A minibinder against a Burkholderia phosphopantetheine-binding protein

The starting design was a 79-residue minibinder that laid its third strand alongside a strand near the C-terminus of the target, a phosphopantetheine-binding protein from Burkholderia. The structures and binding effects described here were inferred by computation, and none was observed experimentally.

Target sequence: GRPLPGTFEGVAAGISAAGVEPGLAAIWQALFALPAIGRHQDFFALGGDSQLGLRMLAEVREHHGIDLPLRYLYEAPTVARLAETIVRLAAPAAPDGPDDASEYEEGVIR

Starting design: SNNMIIRIGGYTLTLPPDAPPSPVYLLIFDLEAYIRIIEKYFGDDPKGKKTVKEIKKAIKRIKKRFKGKKYRVPKKLLQ

Binder residues G68, K69, Y71, V73 and K75 made backbone hydrogen bonds along the target's E103 to I109, and the binder's R72 formed salt bridges with target D99 and E106. Around the start of the binder's first helix, P20 and P23 rested on the target's F8 and A12.

The first variant combined P23A, D30F and A33I, and predicted affinity increased. On the binder's first helix, D30 and A33 had made no lasting contact. Now F30 lay against the target's V20, L24, V60, I66 and I86, and I33 against its I27, while binder position 23 moved from target A12 to S16 as the pose shifted. Replacing a carboxylate with an aromatic ring plausibly suited this hydrophobic surface, although no mutation was tested alone. All three were carried forward.

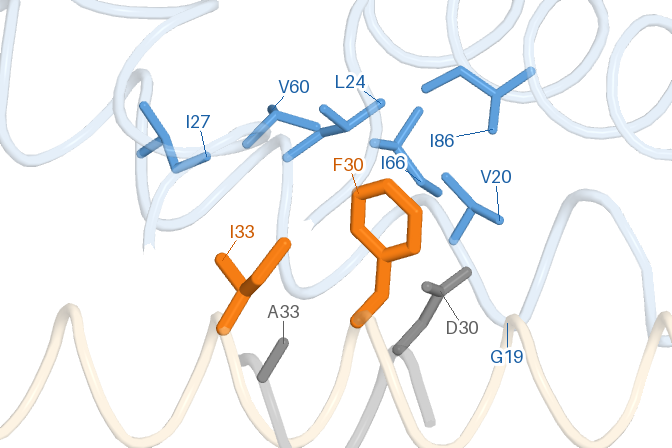
D30F and A33I near target V20, L24, I27 and I66, with old side chains gray, new ones orange and target residues blue, as in the other close-ups. In every panel, a dashed line is a polar contact in that particular model; the text counts only contacts that most of the models share.

With Y34G and Y71R, predicted affinity decreased sharply against the best design so far, and the complex could not be modelled with confidence. The binder's Y34 had covered target P22 and A26, and its Y71 had lain along target G107 to I109. Losing either ring could have been responsible.

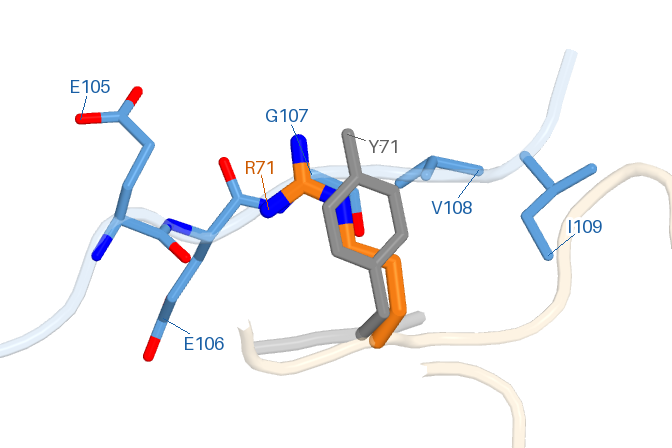
Y71R, superimposed on the earlier design's pose, beside target E105 to I109.

P16Y and I37Y brought a large decrease in predicted affinity. Binder loop position 16 exchanged the target's I15 for A13. On the helix, Y37 still reached target I27 and gained H63, but lost the contacts isoleucine had made with A26 and E59. The ring may have been too bulky there, or the loop may have needed its rigid proline.

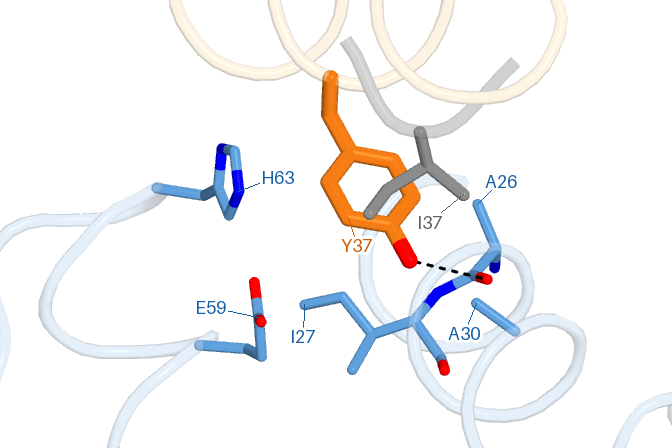
I37Y among target A26, I27, E59 and H63.

Next came A23G, K69N and L77G, which decreased predicted affinity steeply. The binder's L77 had nestled against target I66, L89 and A90 and hydrogen-bonded through its backbone to D67, and glycine kept none of this. Binder G23 only grazed the target, whereas N69 preserved the backbone bond to target I109. The two glycines, which remove packing surface and loosen the backbone, were the likelier causes.

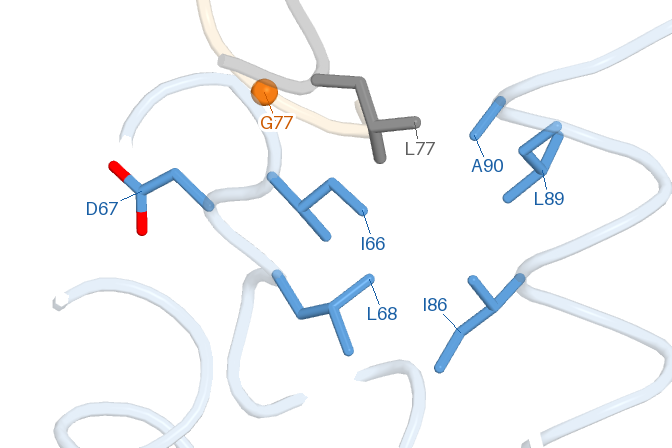
L77G facing target I66, D67, L89 and A90.

For I37N with Y41F, predicted affinity decreased greatly, and the pose moved. The small, polar asparagine merely brushed the target's A26 and I27, where isoleucine had packed. The binder's F41 stayed on target A30 but lacked the hydroxyl to hydrogen-bond with E59. Both changes took something from the same stretch of helix.

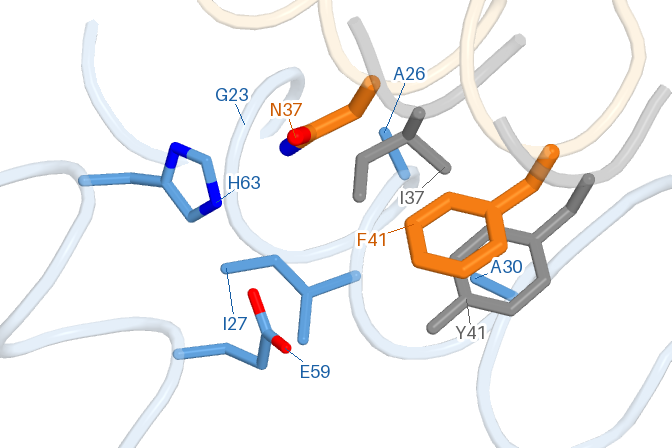
I37N and Y41F near target A26, I27, A30 and E59.

Pairing Y34V with R72H caused a major decrease in predicted affinity and left no reliable pose. Valine would offer less cover for the target's P22 and A26, and histidine, shorter than arginine and mostly neutral, would be a poor partner for the target's E106.

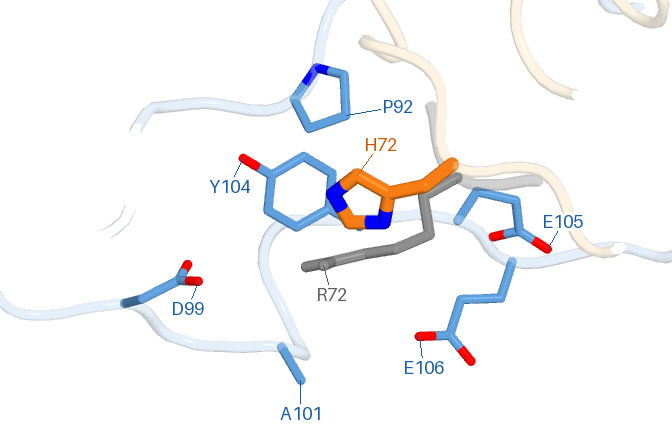
R72H, overlaid on the earlier design's pose, near target Y104 and E106.

The variant carrying Y34F and V73N decreased predicted affinity. In a shifted pose, the binder's F34 kept target P22 but traded A26 for G23, and its L26 left target V87 and A90. Binder N73 retained the backbone bond to target E105. The missing hydroxyl could have mattered, as could asparagine's weak preference for strands.

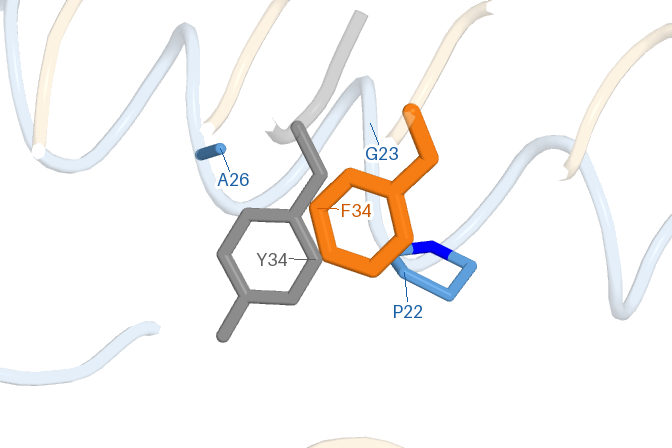
Y34F beside target P22, G23 and A26.

L15A and Y41A together decreased predicted affinity by a wide margin. Neither alanine held on to the target. The binder's second strand lost the contact between L15 and target I15, and its helix lost both the packing on target A30 and the hydrogen bond to E59. Methyl groups were presumably too short to bridge these gaps.

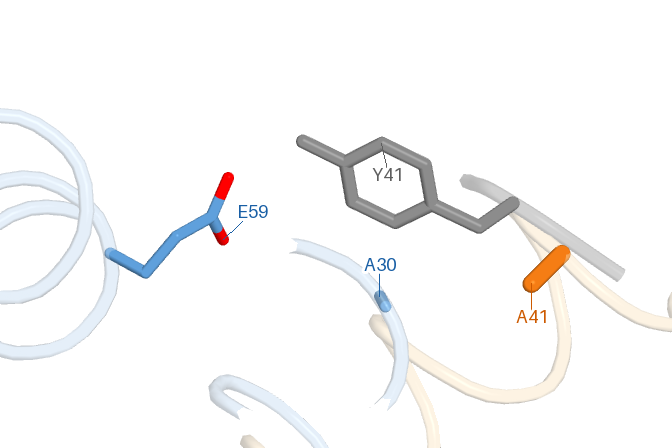
Y41A opposite target A30 and E59.

After F42D and K69R, predicted affinity was essentially unchanged, and the pair was not kept. Binder position 42 gave up its contact with target A30, apparently at little cost. The binder's R69 bonded to target I109 just as lysine had, as one would expect of a contact made by the backbone.

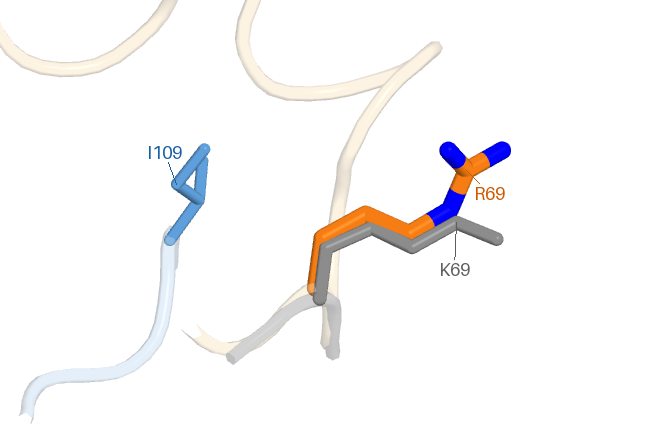
K69R next to target I109.

F29M with Y34F produced a severe decrease in predicted affinity, with no dependable model of the complex. The binder's F29 had sat on target G65 and I66. Y34F had earlier accompanied a milder loss, so the flexible methionine may have added to the damage, though the partner mutations differed.

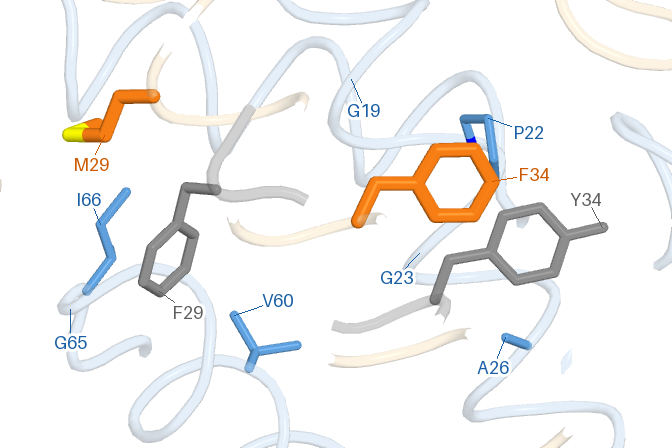
Y34F and F29M with target P22, A26, G65 and I66.

Y34I, I37R and L78P also decreased predicted affinity heavily, leaving the binder's placement uncertain. They removed the ring from target P22, introduced a charge where isoleucine had met target A26 and I27, and replaced the leucine that had leaned on target E105. Their effects could not be separated.

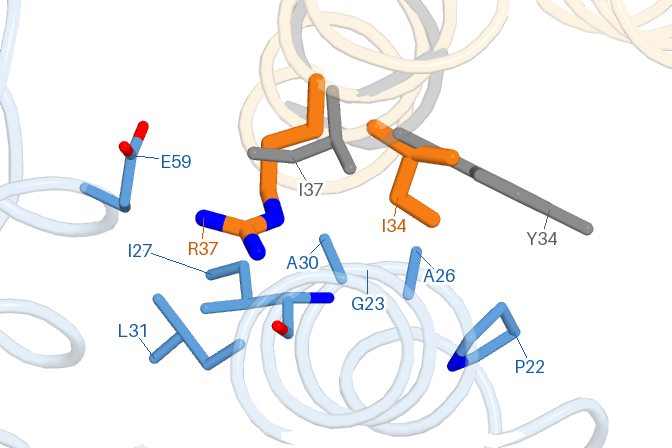
I37R and Y34I, placed on the earlier design's pose, near target P22, A26, I27 and E59.

With L13Y and K47E, predicted affinity increased, and both mutations were retained. On the binder's second strand, L13 had touched target A18 and G19, while Y13 packed on A18. Binder position 47 stayed clear of the interface. The pose shifted, bringing the binder's L26 from target V87 and A90 to S16 and A91, and its F30 onto target G19. The gain may have come from this reseating, since the mutated residues' own contacts did not explain it.

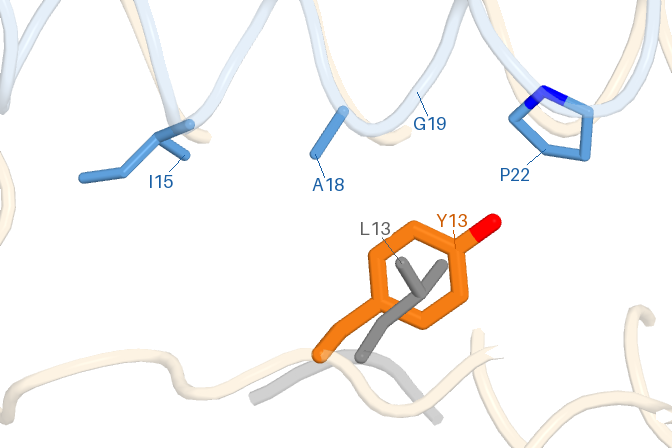
L13Y beside target I15, A18 and G19.

A23S and K67P decreased predicted affinity relative to this new best design. The binder's A23 had made a backbone hydrogen bond to target S16, whereas serine packed on I15, and the binder's L26 also left S16. Binder position 67 only skimmed target I109 before and after, but proline could have strained the loop leading into the paired strand.

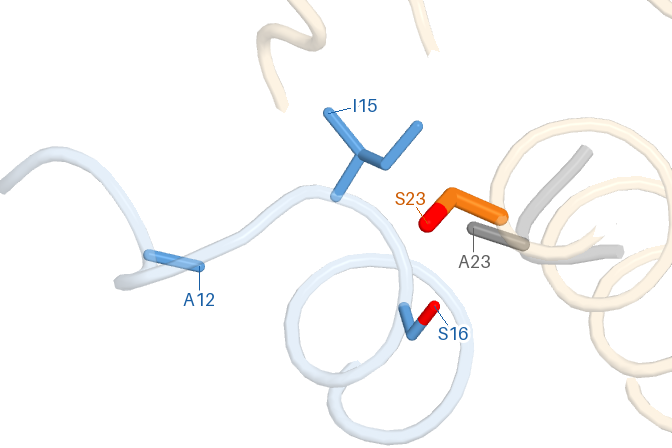
A23S near target A12, I15 and S16.

The combination of F29H and V52I increased predicted affinity and became the best design so far. Neither position made steady target contact before or after, F29 having already left the target's G65 and I66. Elsewhere, the binder's Y25 and Y71 regained hydrogen bonds to target E105, and Y25 packed on I109. Any benefit was probably indirect, perhaps through the binder's own packing.

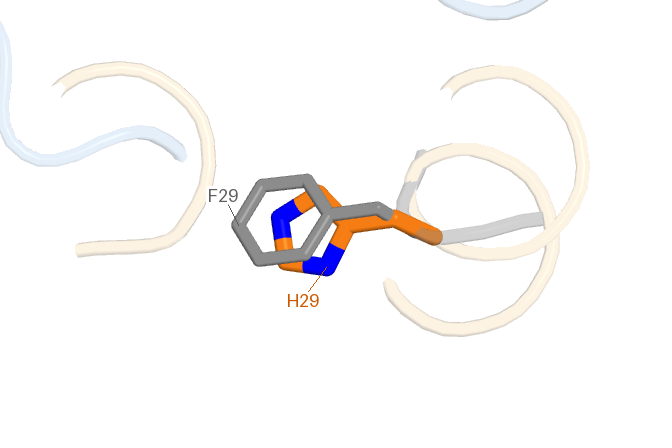
F29H, with no target residue near enough to be drawn.

A23S returned alongside K75H, leaving predicted affinity about level, and neither was adopted. Binder position 23 packed on target I15 as either alanine or serine. The binder's H75 kept the backbone pairing with target E103 and exchanged a hydrogen bond to the backbone of S102 for one to Y104. Serine therefore seemed tolerable here, which cast some suspicion on K67P in the earlier pair.

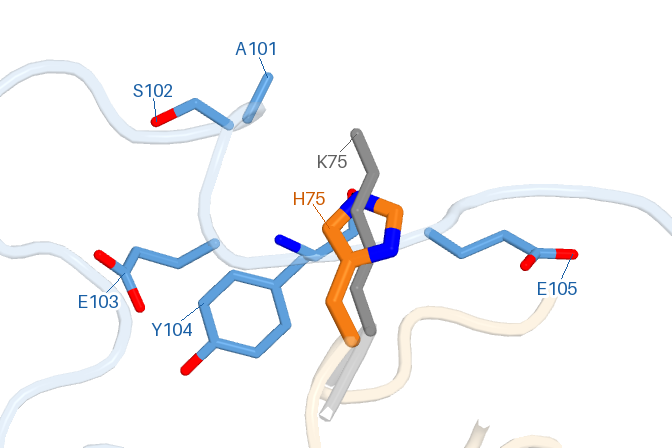
K75H along target S102 to E105.

Predicted affinity increased with T51R and V73A, and both were carried forward. Binder position 51 remained away from the target, and A73 made the same backbone bond to target E105 as valine. The binder's P20 gained target V11 and its F42 gained Q29, while its Y25 lost the hydrogen bond to E105. These scattered adjustments offered no clear explanation.

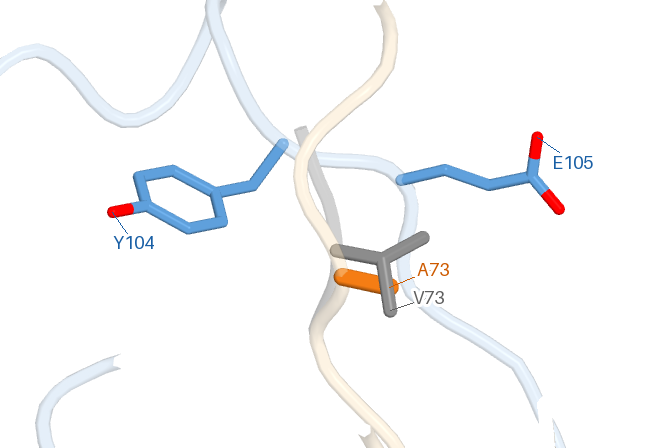
V73A beside target Y104 and E105.

Y13T, I28V and F66I decreased predicted affinity. By now the binder's Y13 was hydrogen-bonded to the backbone of target A18 and packed on A18 and G19, and threonine kept only the packing on A18. Binder I66 still met target I109, but position 28 lost its faint contact there and V24 came away too. Smaller side chains may have loosened both patches.

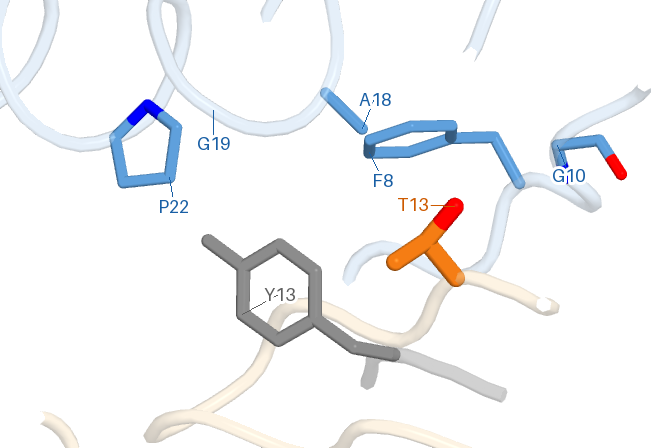
Y13T near target A18 and G19.

I37W and R72Y led to a large decrease in predicted affinity. The binder's W37 kept target A26, I27 and H63, even hydrogen-bonding to H63, but lost G23. Binder Y72 packed on target P98 and E106, giving up the salt bridge and the contact with Y104. Crowding on the helix or the lost charge pairing could have outweighed the new contacts.

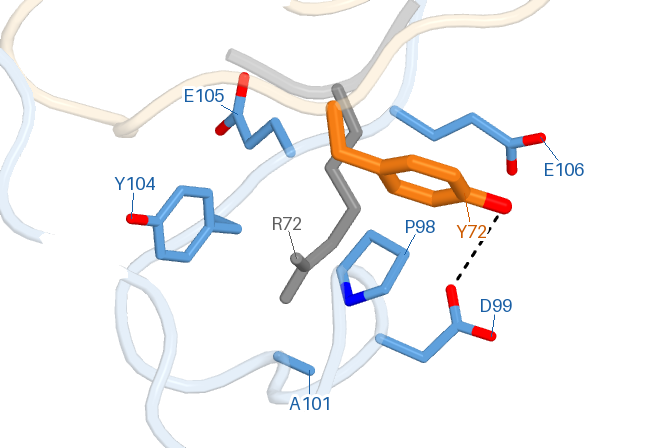
R72Y among target P98, Y104 and E106.

The best design overall was the one completed by T51R and V73A, which also carried L13Y, P23A, F29H, D30F, A33I, K47E and V52I. Its interface was modelled with confidence, and its predicted affinity was far above that of the start.

Final design: SNNMIIRIGGYTYTLPPDAPPSAVYLLIHFLEIYIRIIEKYFGDDPEGKKRIKEIKKAIKRIKKRFKGKKYRAPKKLLQ

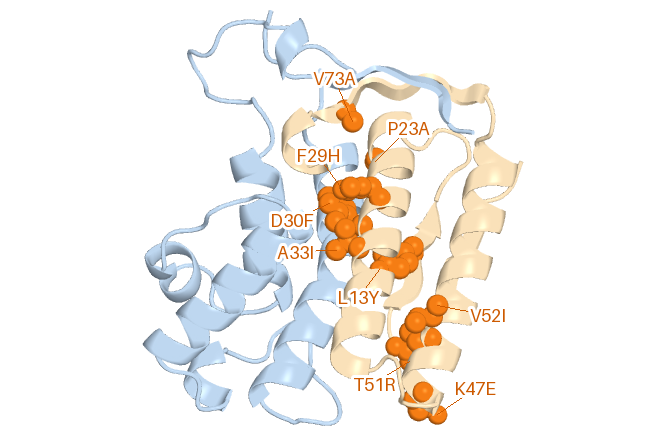
The final complex, with the target pale blue, the binder pale orange and side chains that differ from the start as orange spheres.

For this target, the predictions favored a paired strand together with a helix bearing hydrophobic side chains. On the binder's strand, they favored backbone pairing with target E103 to I109, a tyrosine at 71 lying along it, and an arginine at 72 facing target E106. Side chains at binder positions 69 and 75 had more latitude, and 73 could be small.

On the binder's helix, they favored an aromatic at 30 against target G19 and V20, and branched hydrophobic residues at 33 and 37, near target H63 and, for 37, A26 and I27. Tyrosines suited binder position 34 over target P22, position 41 within hydrogen-bonding reach of target E59, and strand position 13 beside target A18. A leucine at binder position 77 packed near target A90.

Since mutations always came in groups, these preferences remain inferences. The predictions argued against replacing the binder's Y34, putting polar, charged or bulky aromatic residues at 37, removing the charge at 72, or cutting packing residues such as Y41 and L77 back to alanine or glycine.